# A minibinder against Pichia DDP1

The target is the diphosphoinositol polyphosphate phosphohydrolase DDP1 from Pichia.

Target sequence: MSYTKKETARVGREHQLYTKDNLRLVAGGIVLDGTHEKVLMISSAKHPDKWIIPKGGIEDDEVEDYGTAALREVWEEAGADCEIVKKIGQYKDHRLEKNSTDIGEWALCEFHFYQMKLKQLAIEWPESSTRLRRWCDYSEAKHELLKSKRPELLLALNDSDIVKNVDLLEYEHSNLKDTQLDNDDQYENI

Starting binder sequence: DDEDDLDEGLSDEELDDLISQSADAQEEGIIGSIRVQILRLMRRLRRTIARYRANGGDPADRRRIFVLQAYIIVLKMTLREEIAAAAQ

Backbone model:
Amino acid sequence: MSYTKKETARVGREHQLYTKDNLRLVAGGIVLDGTHEKVLMISSAKHPDKWIIPKGGIEDDEVEDYGTAALREVWEEAGADCEIVKKIGQYKDHRLEKNSTDIGEWALCEFHFYQMKLKQLAIEWPESSTRLRRWCDYSEAKHELLKSKRPELLLALNDSDIVKNVDLLEYEHSNLKDTQLDNDDQYENI
Amino acid sequence: DDEDDLDEGLSDEELDDLISQSADAQEEGIIGSIRVQILRLMRRLRRTIARYRANGGDPADRRRIFVLQAYIIVLKMTLREEIAAAAQ
Repeated sequence: MSYTKKETARVGREHQLYTKDNLRLVAGGIVLDGTHEKVLMISSAKHPDKWIIPKGGIEDDEVEDYGTAALREVWEEAGADCEIVKKIGQYKDHRLEKNSTDIGEWALCEFHFYQMKLKQLAIEWPESSTRLRRWCDYSEAKHELLKSKRPELLLALNDSDIVKNVDLLEYEHSNLKDTQLDNDDQYENI
Repeated sequence: DDEDDLDEGLSDEELDDLISQSADAQEEGIIGSIRVQILRLMRRLRRTIARYRANGGDPADRRRIFVLQAYIIVLKMTLREEIAAAAQ
């Protein structure tokens, strides 16, 4: 199904959908190039030095198919006319609470991500005056999403068909070779 | 002040040393909470890697390893920022 493109972006939250647990429903797109080597990223409107994946709130006219919201948000934020390849999955923005010992106990949003292929990029689009866009390979995207403190977006990217050139085991060894593992015994029960 | 970036020069090893300090040296509040979370995730990561290697590379364990690494990295970044803020 194609989303009917509009010249302006939707504003406000009066039509925003929420879960029964009061999490904001959000949809977004992992737009891969034809070789799956790069993903389309956008700058954050509020923090232009941060790069993220296009996404936004799911609204009440999109309740039957969250993919419609994903296509709309990718168009509004990135100017990308896309088609959905598959749903990647569902994620939450797990937040660290002050004095919490459990990660992921506090979330504000429930994300629904779709893998997309690009049909066409527009030169001007609804948010082109406030957003930059760029193609990033996996390594660049991983760096930017961690820098932006968005591990849930990185998980969505990792679950897509993007070509990866980083060995996870090598990265894990780098994090675990230091003497901090020898000190874990002090914190075994936490 | 002019010496504003004492923690900007922290190596990964220096940060890991700070995280691994004994419980009797822990700070109250957000820095202590972040240290505890990192230590718990690192322990879980170590066990998951051991299981992954012992079981011949179960894809579910590979994904768990990736998830744990991503959150540890973000928590370490947050810890650096909180240490910098406390030093001002």

All structures and binding effects described here come from calculation, not from experiment.

## E3I/D12N/S33R

In the starting binder, E3 and D12 have no steady contact with the target, and S33, in helix 3, only grazes the target's S100.

Predicted affinity is higher, and this design becomes the baseline. The binder adopts a different pose, with R33 hydrogen bonding to the backbone of target T101 and packing against I103, while I3 and N12 stay unengaged. Arginine's reach to this loop may help, but its effect cannot be separated from the other mutations or the new pose.

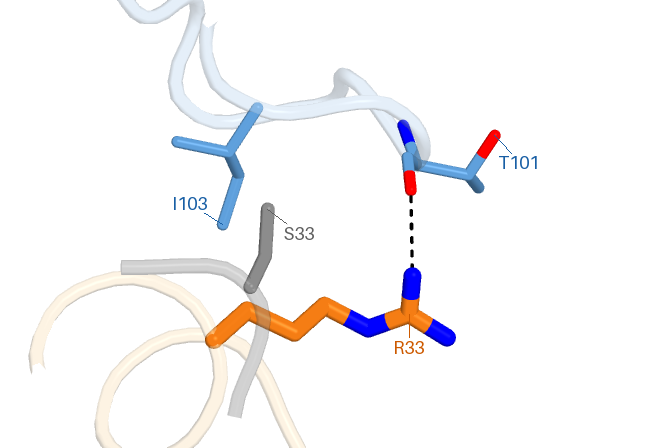
S33R beside target T101 and I103, with the old binder laid onto the new pose; the old side chain is gray, the new one orange and the target's residues blue. Throughout, dashed lines are the polar contacts of just the one model drawn; the text goes by what most predictions agree on, which may be fewer bonds.

## Q37I/V74K

The binder's Q37 packs against target I103 and hydrogen bonds to its backbone. V74, in helix 4, rests on target K149 and P151.

Computed binding goes down sharply, and the baseline stays. No reliable pose emerges, so there are no new contacts to read. A lysine pressed against proline and another lysine is a plausible culprit, though isoleucine at 37 also gives up a side-chain hydrogen bond.

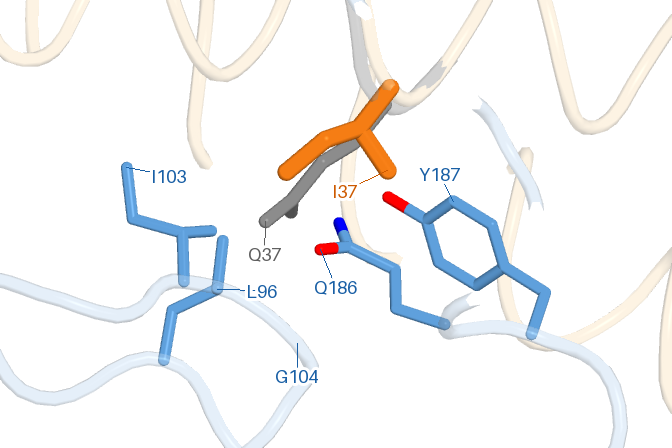
Q37I near target L96, I103 and Y187, with the variant laid onto the earlier design's pose.

## E27L/Q37Y/L79M

Of these binder residues, only Q37 holds the target steadily, through I103.

Predicted binding is essentially unchanged, and the mutations are not kept. Y37 packs against target I103 and G104 and hydrogen bonds to the G104 backbone; L27 and M79 make no lasting contact. As the pose shifts, binder L41 and R44 leave target Y187, so gains and losses may cancel.

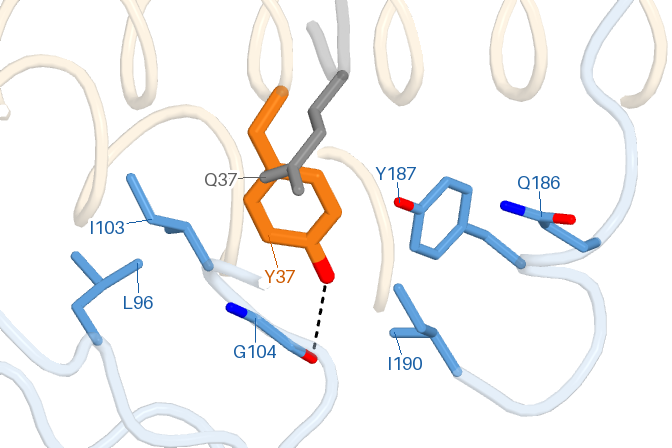
Q37Y with target L96, I103, G104 and Y187.

## E27D/Q37R/F66A

Binder E27 is a loop residue without a partner, and Q37 sits on target I103. F66, in helix 4, spreads across target L154, L155, N158, L168 and L169.

This design ranks worse and is dropped. R37 packs against and hydrogen bonds to target Y187 in a shifted pose, but neither D27 nor A66 holds the target. Stripping an aromatic ring from a leucine-rich patch is the likeliest cost, although F66A is not tested alone.

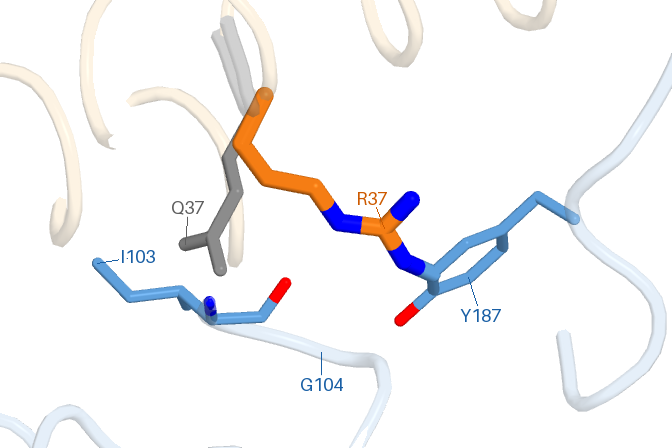
Q37R near target I103, G104 and Y187, with the old binder laid onto the new pose.

## V36L

V36, in the binder's helix 3, has no steady partner on the target.

The design ranks about the same, so valine stays. Leucine finds no partner either, which probably explains why the extra carbon brings nothing. The pose shifts and some packing against target Y171, Y187 and I190 disappears without evident cost.

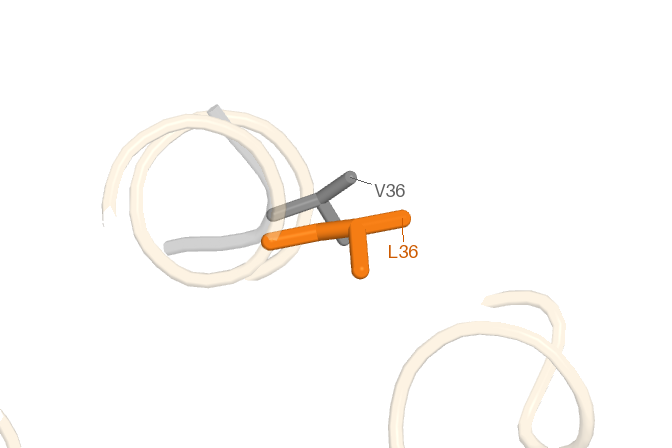
V36L, with the old binder laid onto the new pose and no target residue close enough to draw.

## E8S

E8 lies in a loop near the binder's N-terminus and makes no lasting target contact.

The calculation shows no real preference, and the baseline stands. S8 is equally unengaged, suggesting that this charge matters little. Helix 4 loses some packing against target L168 and L169 as the pose moves.

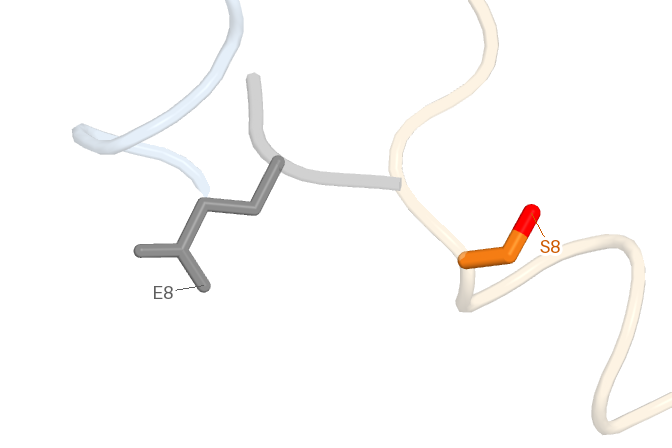
E8S, with the old binder laid onto the new pose and no target residue within drawing range.

## I30V/R44Y/A70M

Binder I30 packs against target I103, and R44 lies on Y187 and hydrogen bonds to its backbone. A70 just brushes target L146, P151, L154 and L169.

Predicted affinity is lower, and none of these is retained. M70 packs against target L146, P151 and L154, and Y44 keeps Y187 while hydrogen bonding to E188. However, V30 loses I103, and the pose shifts away from other hydrophobic contacts. Methionine may wedge the surfaces apart, or the shorter valine may be the cost.

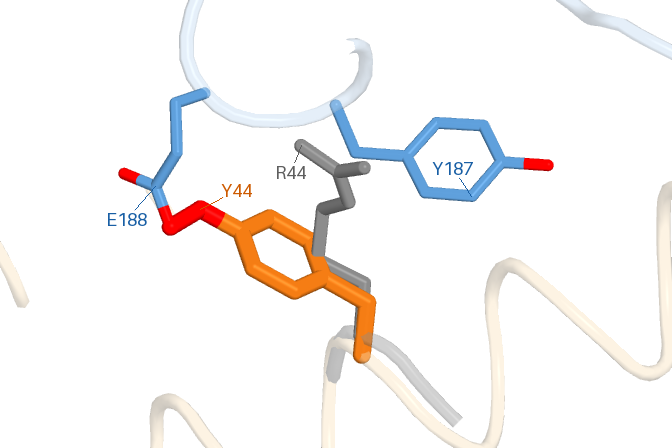
R44Y beside target Y187 and E188, with the old binder laid onto the new pose.

## E27T/R62V/V74Y

Binder R62 packs against target L168 and V74 against K149 and P151, while E27 has no steady contact.

The calculation strongly disfavors this design, leaving the baseline in place. It yields no trustworthy pose. Both designs that put a larger residue at 74 end this way, suggesting a tight site suited to valine, though each carries other mutations.

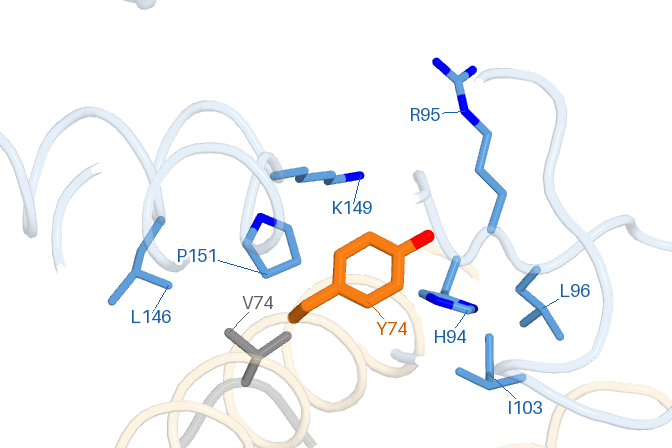
V74Y among target H94, I103, L146, K149 and P151.

## V67A

V67, next to F66 in the binder's helix 4, packs against target L155 and I190.

Predicted binding is improved, and V67A joins the baseline. Alanine keeps both partners. The pose shifts, bringing binder A50 onto target T179 and taking Q69 and I73 off L169. A methyl group seems sufficient here, and may let the helix settle more comfortably; alanine also suits a helix better than β-branched valine.

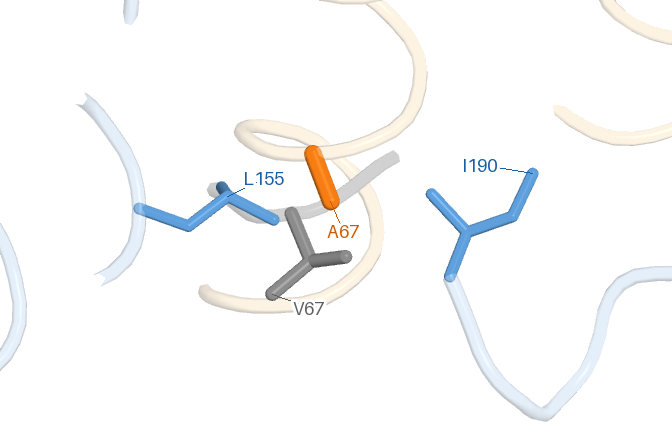
V67A with target L155 and I190.

## R33K

In the current baseline's pose, binder R33 no longer holds the target steadily.

Computed binding hardly moves, and arginine is retained. K33 only skims target T101, while other contacts are exchanged along the target's C-terminal stretch. Either long, basic side chain appears acceptable, so the earlier hydrogen bond from R33 is probably dispensable in this pose.

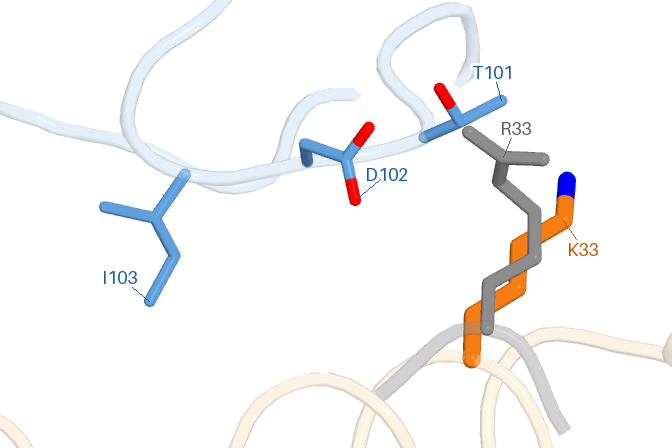
R33K near target T101, D102 and I103.

## I65K/E81M

Both positions are in the binder's helix 4. I65 has no steady target contact, and E81 forms a salt bridge with target K149.

Predicted affinity is much lower, so both are discarded. M81 scarcely reaches K149, and K65 gains no partner. The pose shifts, and binder R47 also loses its salt bridge to target D182. Removing the charge that pairs with K149 is a likely cause, but lysine at 65 could also disturb the binder's own packing.

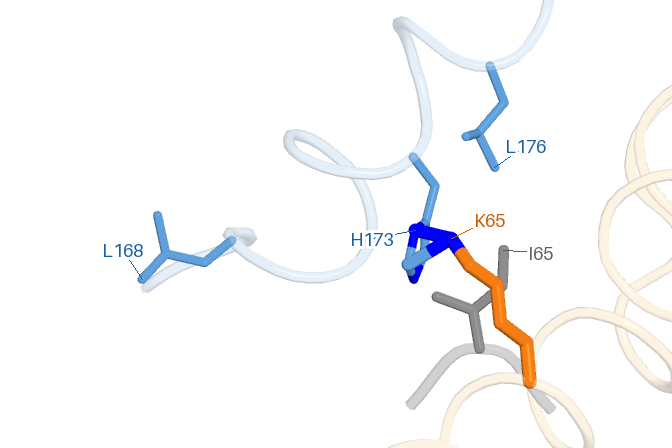
I65K near target L168, H173 and L176.

## Q37A

Binder Q37 still packs against target I103 and hydrogen bonds to its backbone.

The design ranks better and becomes the baseline. A37 only lightly touches target L96 and T101, but its neighbors engage: binder R33 packs against target N99, and V36 and R40 against T101. Trimming the side chain probably lets this loop lie along helix 3, which is worth more than the hydrogen bond. The earlier tyrosine design broke even, so bulk can be accommodated in a shifted pose.

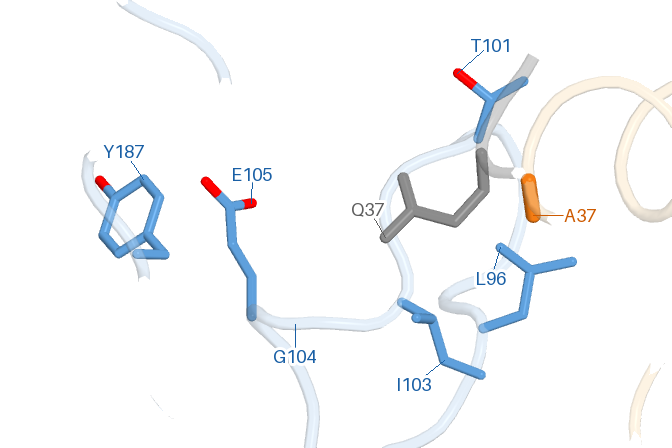
Q37A with target L96, T101, I103 and G104.

## E28D

E28 sits in the binder's loop before helix 3, with no lasting target contact.

Predicted binding is about the same, and glutamate stays. D28 has no partner either, and keeping the charge while shortening the side chain presumably changes little that the target can sense.

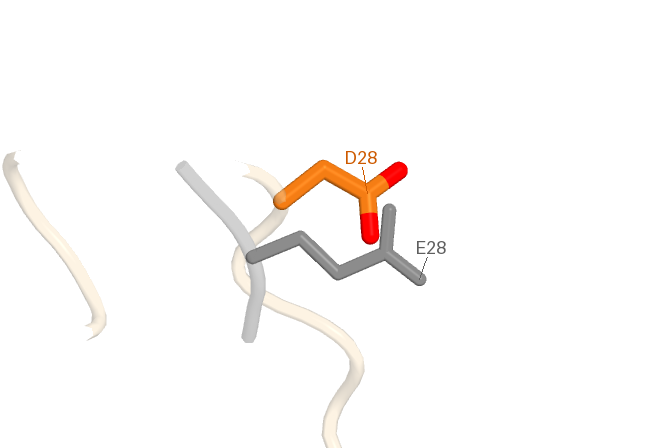
E28D, with no target residue near enough to be shown.

## A37L/R40E

On the binder's helix 3, A37 grazes target L96 and T101, and R40 packs against T101.

Computed binding goes down, and the baseline is kept. L37 merely brushes L96, E40 makes no steady contact, and binder V36 also loses T101. Binder T78 loses a hydrogen bond to target K149 as well. Leucine may push the T101 loop away, or glutamate may be unwelcome near its acidic residues; the pair does not distinguish these.

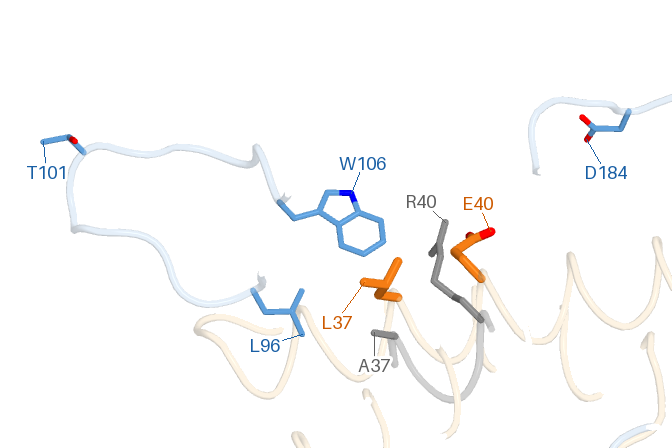
A37L/R40E near target L96, T101, W106 and D184.

## T78Q

T78, in the binder's helix 4, hydrogen bonds to target K149.

The calculation rates the two about equally, so threonine remains. Q78 packs against K149 instead of hydrogen bonding to it, apparently an even trade.

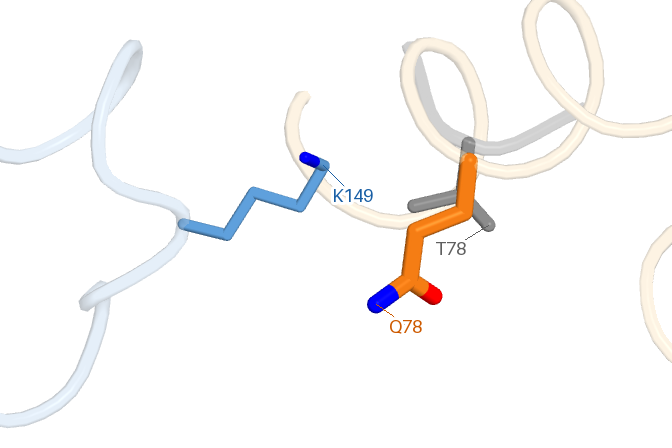
T78Q beside target K149.

## S20E/L68Y/T78D

Binder S20 has no steady contact, L68 just reaches target I190, and T78 hydrogen bonds to K149.

Predicted binding is reduced, and the mutations are set aside. Yet Y68 packs against I190, D78 forms a salt bridge with K149, and binder R33 picks up target K98 in a shifted pose, while E20 stays unengaged. The contacts do not explain the loss. Aspartate's poor fit to helices is one possibility.

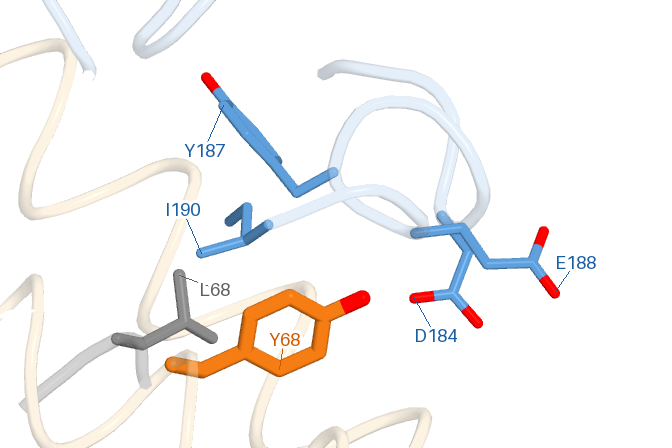
L68Y with target D184, Y187, E188 and I190.

## M42I/I73T

M42, in the binder's helix 3, has no steady target contact, and I73, in helix 4, packs against target L146.

This design is favored by the calculation and becomes the baseline. T73 keeps L146, and I42 remains unengaged. The pose shifts so that target E172 gains packing and a hydrogen bond from binder Y52 and a salt bridge from R62, while binder L45 leaves target Y171 and F66 leaves L168. The new polar contacts may account for the gain, but neither mutation can be credited alone.

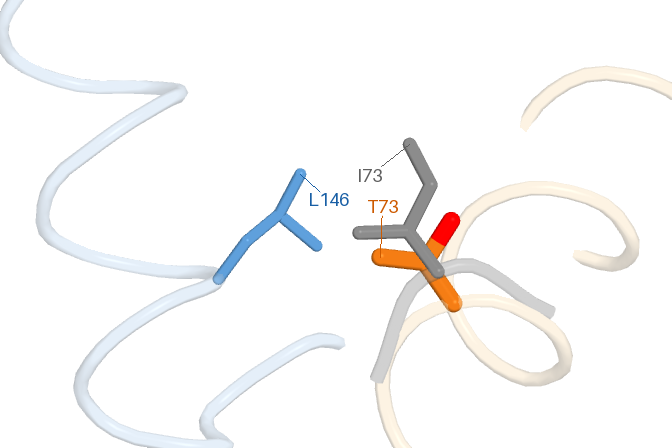
I73T beside target L146.

## What the target wants from a binder

The best design carries E3I/D12N/S33R/Q37A/M42I/V67A/I73T. It ranks far better than the start, and its interface is predicted with confidence.

Final binder sequence: DDIDDLDEGLSNEELDDLISQSADAQEEGIIGRIRVAILRLIRRLRRTIARYRANGGDPADRRRIFALQAYITVLKMTLREEIAAAAQ

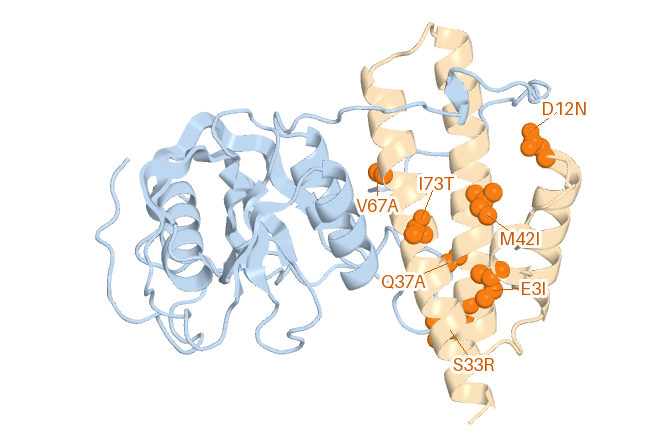
The whole final complex, with the target pale blue, the binder pale orange and the side chains that differ from the start as orange spheres.

The predictions favor a largely hydrophobic face on binder helix 4: an aromatic F66 over target L154, L155 and N158, a small A67 against L155, and a compact V74 on K149 and P151. Binder Y71 packs against target H94, I103, P151 and I190 and hydrogen bonds to the K92 backbone, while L75 covers I103 and M77 lies on L146, K147 and K149. These last binder positions are never varied, so their support is only structural.

Complementary charges flank this face, with binder E81 paired to target K149, R63 to D159 and R62 to E172. On helix 3, I49, Y52 and R53 meet the target around Y171 and E172, and L41 packs against I103. Alanine is favored at 37, with R33, V36 and R40 lying along the target's T101 loop.

The calculation disfavors designs that enlarge V74, strip F66, remove the E81 charge or combine a larger residue at 37 with an acid at 40, although all of these are inferred from combined mutations. Added contacts do not reliably raise predicted affinity. The clearest gains, V67A and Q37A, each make an interface side chain smaller.